Interviewer: The starting design is a 69-residue minibinder with this sequence: MTEELRRSLARLKRALEANPDLEIEEETVDADDDEDNAVVTLVVRNRRTGRTYWFYVFPDGQILGLEEQ

Its target is the Pyrobaculum protein described as "Conserved within P. aerophilum": MRKYVILLGIGGVGKTTLVYRLAGIVNPPAPTKRPGIYRVFAKGEWYYILDVPGQYVNDIVDTVSRIIHIFFDRALLVYDLTRADTLYALYEIAEKLCLYHKCLSAAEIWVVGNKRDLAARLGVEHKPDLSKLNAQRYVKISAIYDPLERLMELLP

The predicted pose of the binder on its target:
């Protein structure tokens, strides 16, 4: 069985680092502005992980819009715990997705506060309003330092 | 490539070709050693507006469309 996970969030939140950890990529290529698709075999299943750059909110208003149909087993809305602007960007992304796609079709929406290590050092932590994101869960992580087993809990 | 993907890709291409402003600039098959897990990417440009769109067709036939900002 195949499971689909989308990662959303603006640049600089550690979204790509998280994807590389989950995919087991040790020597990643230079960052690109293109959306990334990663195939991960874990827990006896194939996960298709979509790493979407934060400003990609599609507006397909012509004949193509009627054939686009995608459902995610989980959406991970990623922000930087130490930067309020990255959290506010998630609110904008969620609003745009509802405008263009009749809301994100996902079984569960989780908010991921990244850079827990930095937040602890700086004593700064911005907390999300889960209702504005239609999110069922909030998880704080360090994409760099958390053990892989903990990061794998983000996958459904 | 799965049959579901091939069918969805054909539907997507027909829809894109029906709009004369849209041009498929790139088609890439991203497959590991297992062709049943291949994903197809289309890069599409609207030649009138200059907008770029990314379409992904998945093994179960699902299609994701994204607009480049």
């Amino acid at each position: 069985m195949r499971k689909y996970v989308i990662l959303l969030g603006i640049g600089g939140v550690g979204k790509t680092t998280l994807v590389y950890r989950l995919a087991g990529i040790v020597n990643p290529p230079a960052p690109t502005k293109r959306p990334g698709i990663y195939r991960v075999f874990a827990k006896g299943e194939w996960y298709y992980i979509l790493d979407v750059p934060g400003q990609y909110v599609n507006d397909i208003v012509d004949t193509v819009s009627r054939i686009i149909h995608i459902f995610f087993d989980r959406a991970l809305l990623v922000y930087d715990l130490t930067r309020a602007d990255t959290l506010y960007a998630l609110y904008e992304i969620a609003e745009k997705l509802c405008l263009y796609h009749k809301c994100l079709s996902a079984a569960e929406i989780w908010v991921v506060g990244n850079k827990r290590d930095l937040a602890a050092r700086l004593g700064v932590e911005h907390k999300p309003d889960l209702s504005k994101l239609n999110a069922q869960r909030y998880v704080k992580i360090s994409a760099i330092y958390d053990p892989l087993e903990r990061l794998m809990e983000l996958l459904p | 490539m799965t049959e579901e993907l091939r069918r969805s890709l054909a539907r997507l291409k027909r829809a894109l070709e029906a709009n004369p402003d849209l041009e498929i600039e790139e088609e890439t098959v991203d497959a590991d050693d297992d062709e049943d897990n291949a994903v197809v990417t289309l890069v599409v440009r609207n030649r009138r507006t200059g907008r770029t769109y990314w379409f992904y067709v998945f093994p179960d036939g699902q299609i994701l469309g994204l607009e480049e900002q």

How does the binder sit?

Designer: Every structure and binding outcome here comes from computation, with nothing measured. The binder's sheet lays Trp54, Tyr56, Phe58, Leu64 and Leu66 across a largely hydrophobic surface that includes target Pro35, Ile37, Leu50 and Ile70. Its helix meets target Val64 and Ile67, while its Asp30 and Asp32 form salt bridges with target Arg39.

Interviewer: What does Gly65Phe do in the binder's fourth strand?

Designer: Predicted affinity decreases. The glycine lies just within reach of target Ile60 and Ile68, and with phenylalanine the binder cannot be placed reliably. There is probably too little room for a rigid ring.

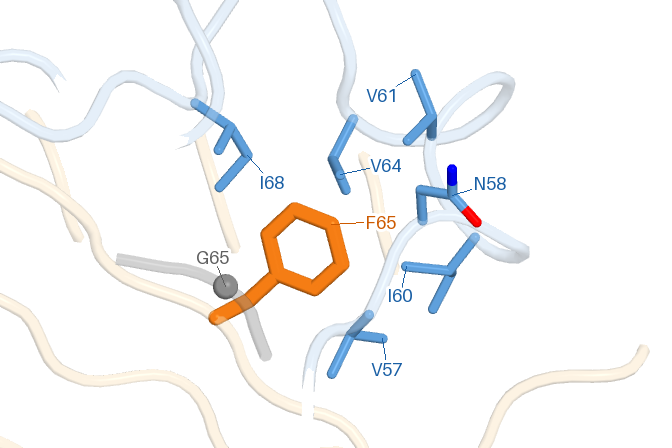
Gly65Phe near target Ile60 and Ile68, with the old side chain gray, the new one orange and target residues blue. Each close-up shows one of several predicted models, with close polar atoms joined by dashes; the description keeps to bonds found in a majority of the models.

Interviewer: And Asp32Gln + Ile63Gln + Leu66Met?

Designer: Together they are predicted to be tolerated, without a gain. Gln32 replaces the salt bridge to target Arg39 with a hydrogen bond. Gln63 loses the packing against target Ile68 and the backbone pairing with target His69, while Met66 keeps target Pro35 and Val52 but leaves target Tyr56. The contacts don't explain why these losses cost so little.

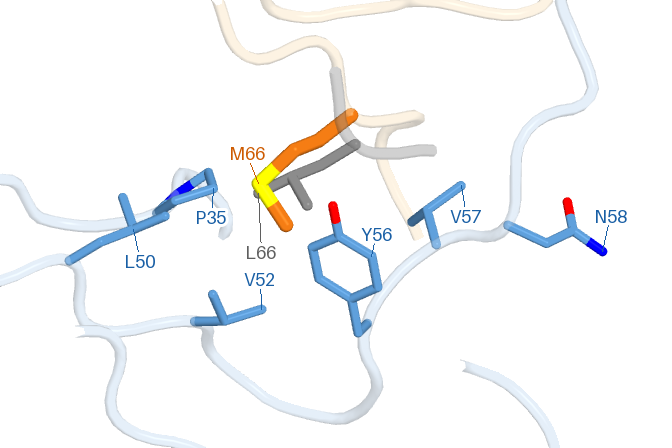
Leu66Met among target Pro35, Val52 and Tyr56.

Interviewer: What about Trp54Tyr, in the third strand?

Designer: Predicted affinity is essentially unchanged. The smaller ring still covers target Arg34 and Pro35, which may be enough, although both it and binder Leu66 lose touch with target Tyr56.

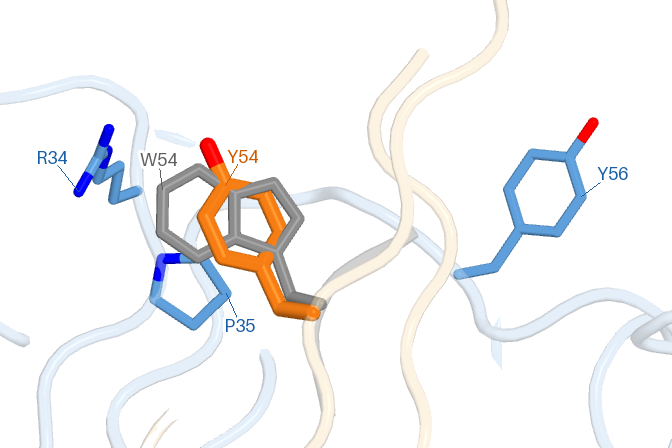
Trp54Tyr beside target Arg34, Pro35 and Tyr56.

Interviewer: How does Asn37Glu + Trp54Tyr + Phe58Lys fare?

Designer: It is predicted to impair binding severely. In the baseline, Asn37 hydrogen-bonds to target Arg2 and Tyr48, and Phe58 nestles among target Tyr4, Ile37, Leu50 and Ile70. The mutant has no dependable bound arrangement. Burying lysine's charge in that hydrophobic patch is a plausible cause, but its effect is not isolated.

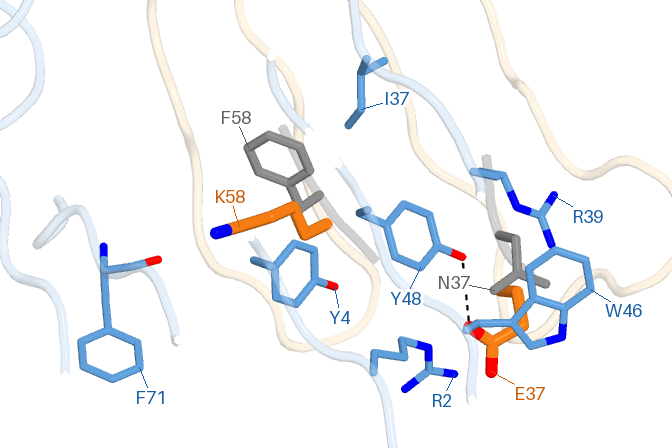
Asn37Glu + Phe58Lys with target Arg2, Tyr4, Ile37 and Tyr48.

Interviewer: What happens with the loop mutation Asp32Leu?

Designer: The calculation is indifferent to it. Leucine rests against target Arg39 in place of the salt bridge, suggesting that this charge is dispensable.

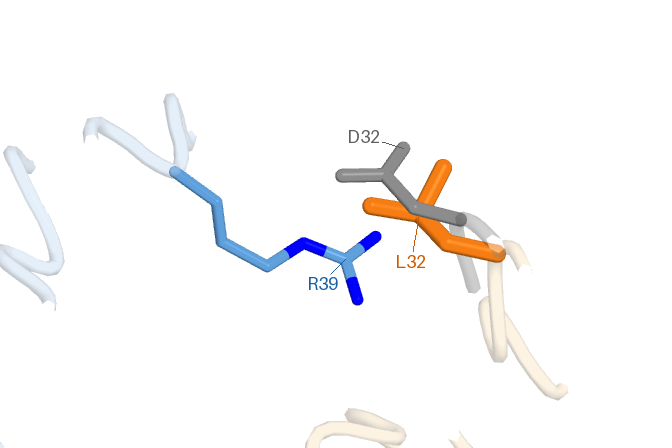
Asp32Leu next to target Arg39.

Interviewer: And Asp32Gln + Gly65Asn + Glu68Tyr?

Designer: Predicted binding stays about level. Gln32 hydrogen-bonds to target Arg39, Asn65 settles against target Ile68, and position 68 of the binder trades target Tyr56 for target Lys33. In this combination, at least, binder position 65 has room for a modest side chain.

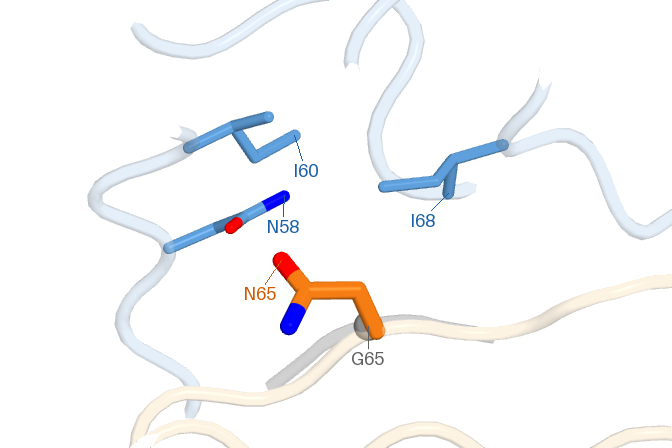
Gly65Asn near target Asn58, Ile60 and Ile68.

Interviewer: What does Leu16Ile do in the helix?

Designer: It is predicted to be tolerated, with no benefit. Isoleucine branches closer to the backbone and only grazes target Val64, where leucine sits snugly. Some contacts elsewhere also slip, including binder Ile63 with target Ile68.

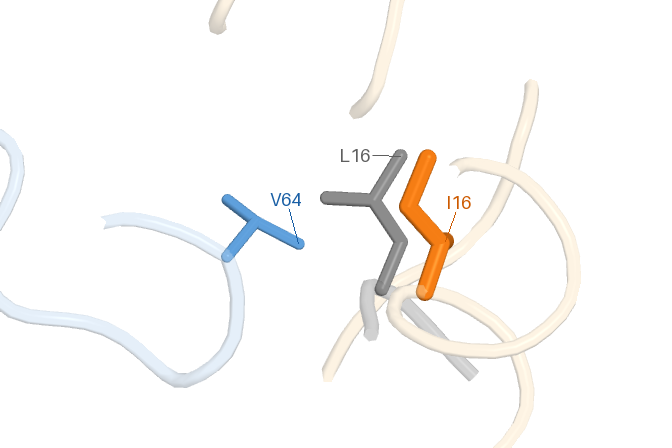
Leu16Ile facing target Val64.

Interviewer: How about Ile63Phe?

Designer: Predicted affinity hardly moves. The ring keeps target Ile68 and reaches target Ile67, but the backbone bond to target His69 disappears. Binder Phe55 and Leu12 lose their contacts with those isoleucines, so the ring may simply replace existing packing.

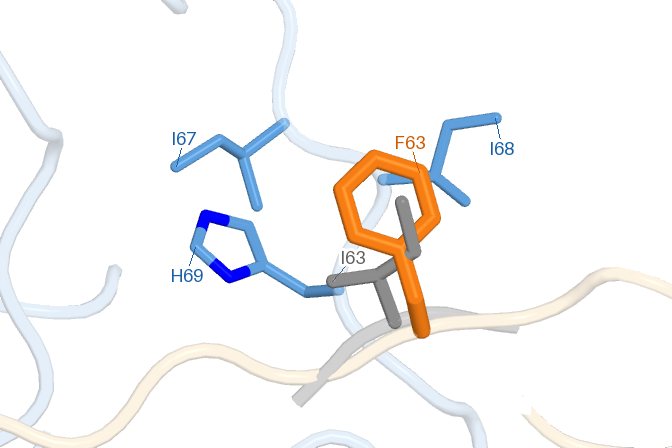
Ile63Phe with target Ile67, Ile68 and His69.

Interviewer: What about Gln69Leu, at the binder's C-terminus?

Designer: Predicted affinity increases. Leucine retains the contact with target Gln55 and adds target Val57, a nonpolar partner that probably suits it better than it suits an amide. This mutant replaces the starting design as the baseline.

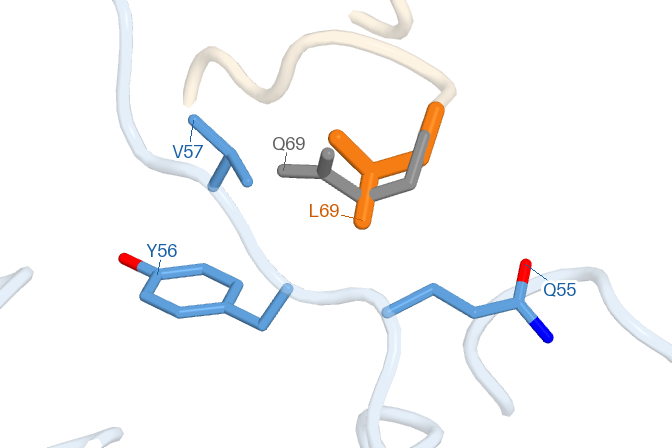
Gln69Leu alongside target Gln55, Tyr56 and Val57.

Interviewer: What does Gly65Phe do on this baseline?

Designer: It is predicted to be highly damaging. Glycine lies close to target Asn58, Ile60 and Ile68, and the ring again leaves the binder without a trustworthy placement. Crowding remains the likely reason.

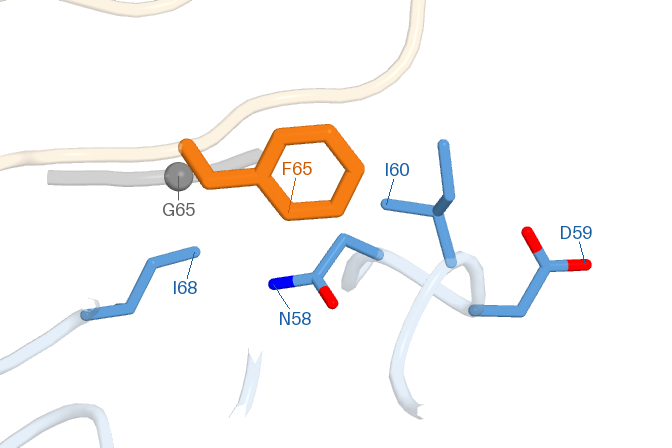
Gly65Phe amid target Asn58, Asp59, Ile60 and Ile68.

Interviewer: And Asp30Leu, in the first strand?

Designer: That is predicted to diminish binding. Aspartate makes a salt bridge and a backbone hydrogen bond with target Arg39, whereas leucine merely brushes target Ile37 and Arg39. Although binder Ala31 picks up a backbone bond to that arginine, position 30 seems to prefer a polar group.

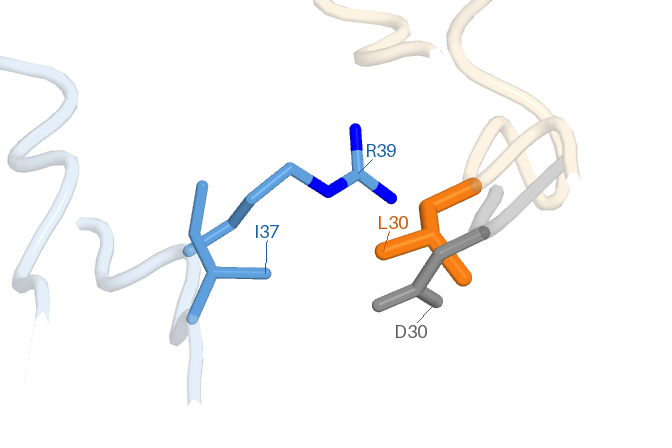
Asp30Leu near target Ile37 and Arg39.

Interviewer: How does the loop mutation Asn37Gln turn out?

Designer: It is neutral in the calculation. In this baseline, Asn37 hydrogen-bonds to target Tyr48. The longer glutamine also reaches target Arg2 and Trp46, but binder Val39 loses target Ile37, perhaps offsetting the gain. Asparagine stays.

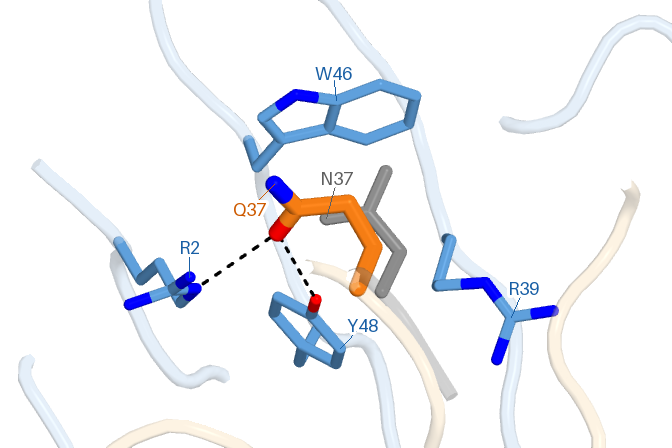
Asn37Gln with target Arg2, Trp46 and Tyr48.

Interviewer: What about Thr28Ile, in the first strand?

Designer: It is disfavored by the calculation. Neither side chain makes a lasting contact with the target, so the interface offers no explanation.

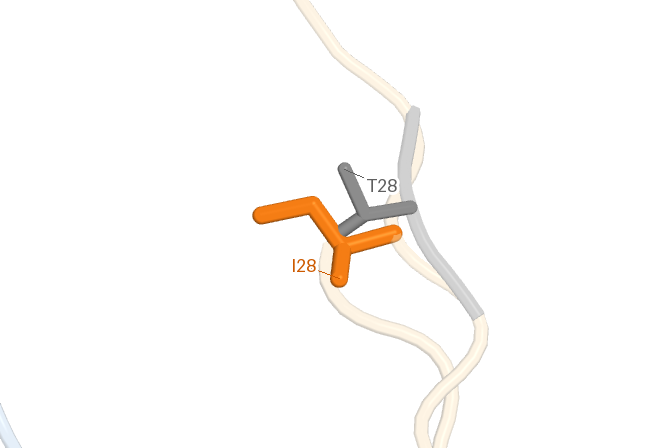
Thr28Ile, with no target residue near enough to show.

Interviewer: And Ala15His + Asn37Gln + Leu66Trp?

Designer: Predicted affinity is much the same, so the baseline stands. His15 leans on target Thr63, Val64 and Ile67, which alanine scarcely reaches. Gln37 again adds target Arg2 and Trp46, and Trp66 adds target Val52 and Pro53. Losses elsewhere, including the salt bridge from binder Glu26 to target Arg34, may cancel the wider coverage.

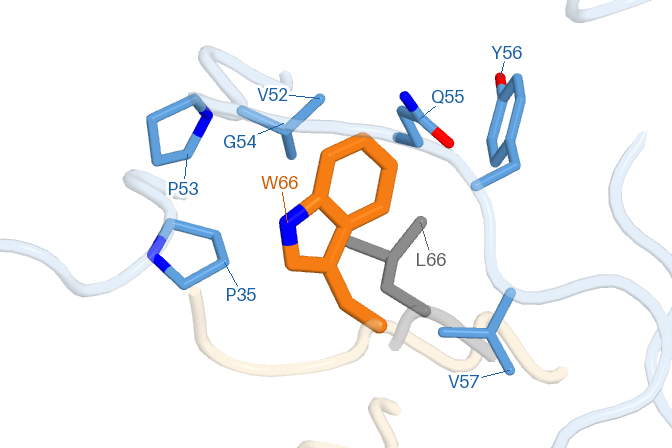
Leu66Trp among target Pro35, Val52, Pro53 and Tyr56.

Interviewer: How does Asp30Gln + Tyr56Phe + Leu64Ala fare?

Designer: It is predicted to improve binding, and all three mutations enter the baseline. Gln30 gives up the salt bridge but keeps the backbone bond with target Arg39 and hydrogen-bonds to the backbone of target Ile37. Phe56, lacking tyrosine's hydroxyl, holds target Pro35 and Ile37 and gains target Leu50. Ala64 releases that leucine while staying on target Ile70. The ring and the smaller neighbor may fit this hydrophobic surface better together, but no single mutation can be credited.

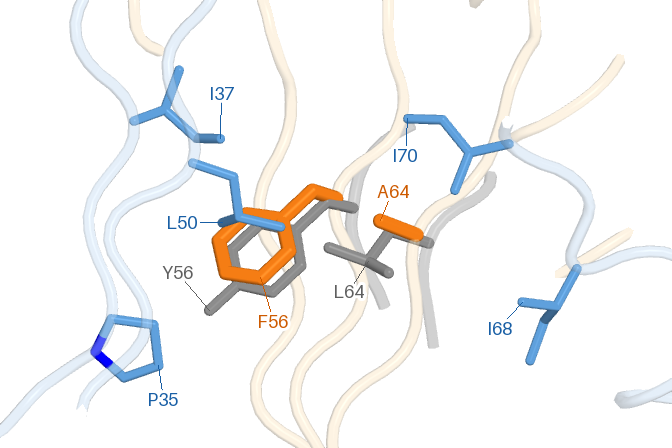
Tyr56Phe + Leu64Ala against target Pro35, Ile37, Leu50 and Ile70.

Interviewer: What does Asn19Glu do, in the loop after the helix?

Designer: It leaves predicted binding about where it is and is not kept. Asparagine only skims target Val61, while glutamate lies against it and hydrogen-bonds to target Thr63. That bond may do little more than replace one with water.

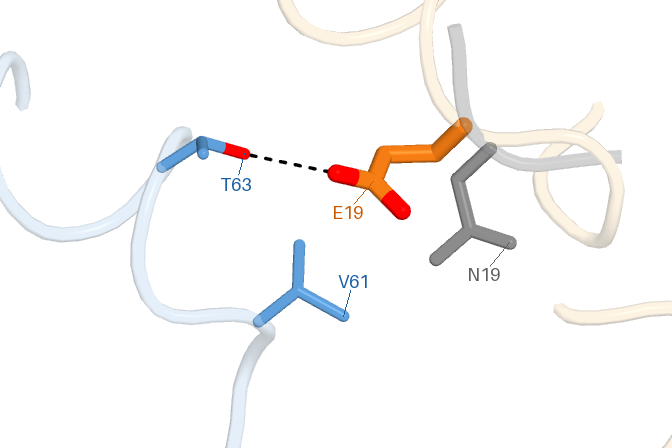
Asn19Glu beside target Val61 and Thr63.

Interviewer: What about Asn37Gln on the present baseline?

Designer: Here it is predicted to boost binding, and it is carried forward. Glutamine preserves the hydrogen bonds to target Arg2 and Tyr48, meets target Trp46 and adds a backbone bond with target Arg39, as does binder Ala31. Since the same mutation is neutral on the earlier baseline, its value appears to depend on the surrounding residues.

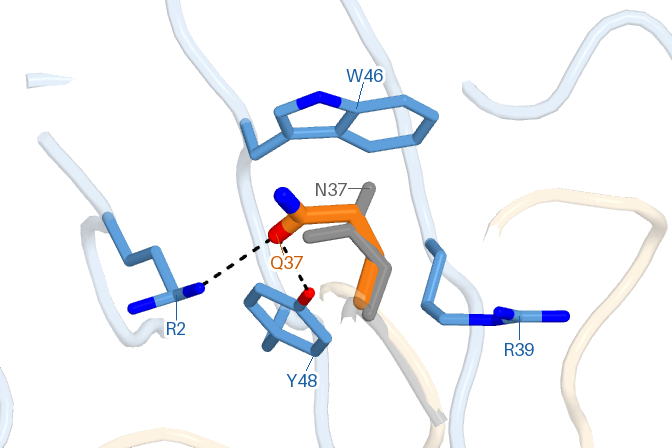
Asn37Gln among target Arg2, Arg39, Trp46 and Tyr48.

Interviewer: And Phe58Met, in the third strand?

Designer: It is predicted to be advantageous and joins the baseline. Methionine keeps target Tyr4, Ile37 and Ile70 while giving up target Tyr48. A flexible nonpolar chain may fit more comfortably than a ring, though the contacts alone don't explain the gain.

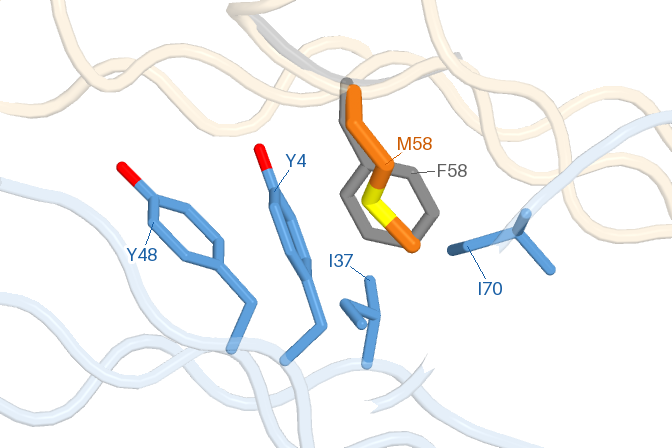
Phe58Met with target Tyr4, Ile37, Tyr48 and Ile70.

Interviewer: Which design comes out best overall?

Designer: The one carrying Asp30Gln + Asn37Gln + Tyr56Phe + Phe58Met + Leu64Ala + Gln69Leu, which the calculation strongly favors over the start. Its modelled interface is confident, and its sequence is: MTEELRRSLARLKRALEANPDLEIEEETVQADDDEDQAVVTLVVRNRRTGRTYWFFVMPDGQIAGLEEL

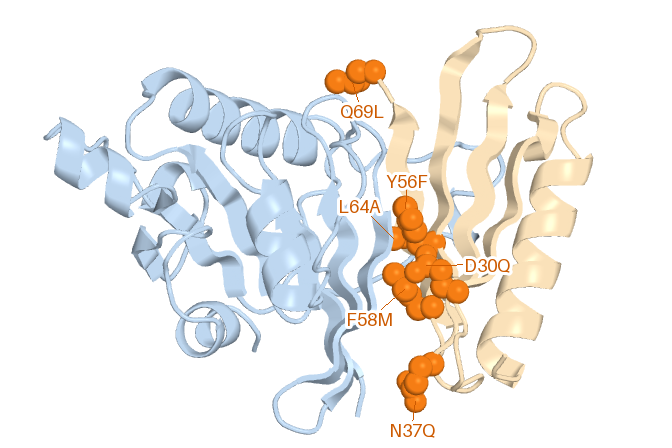
The whole final complex, with the target pale blue, the binder pale orange and side chains that differ from the start as orange spheres.

Interviewer: So what does this target want from a binder?

Designer: The predictions favor a nonpolar sheet face over target Pro35, Ile37, Leu50 and Ile70, with methionine at binder position 58 and, as part of a combined change, phenylalanine at 56 and alanine at 64. Either tryptophan or tyrosine serves at binder position 54, and leucine at 69 extends the hydrophobic contact to target Val57.

Around target Arg2, Arg39 and Tyr48, they favor hydrogen bonding, supplied by glutamines at binder positions 30 and 37, though the first is seen only in combination and the second depends on context. Extra contacts from the helix bring no clear predicted gain.

The calculation argues against phenylalanine at binder position 65, leucine at 30, isoleucine at 28, and the combination that puts charges at both 37 and 58.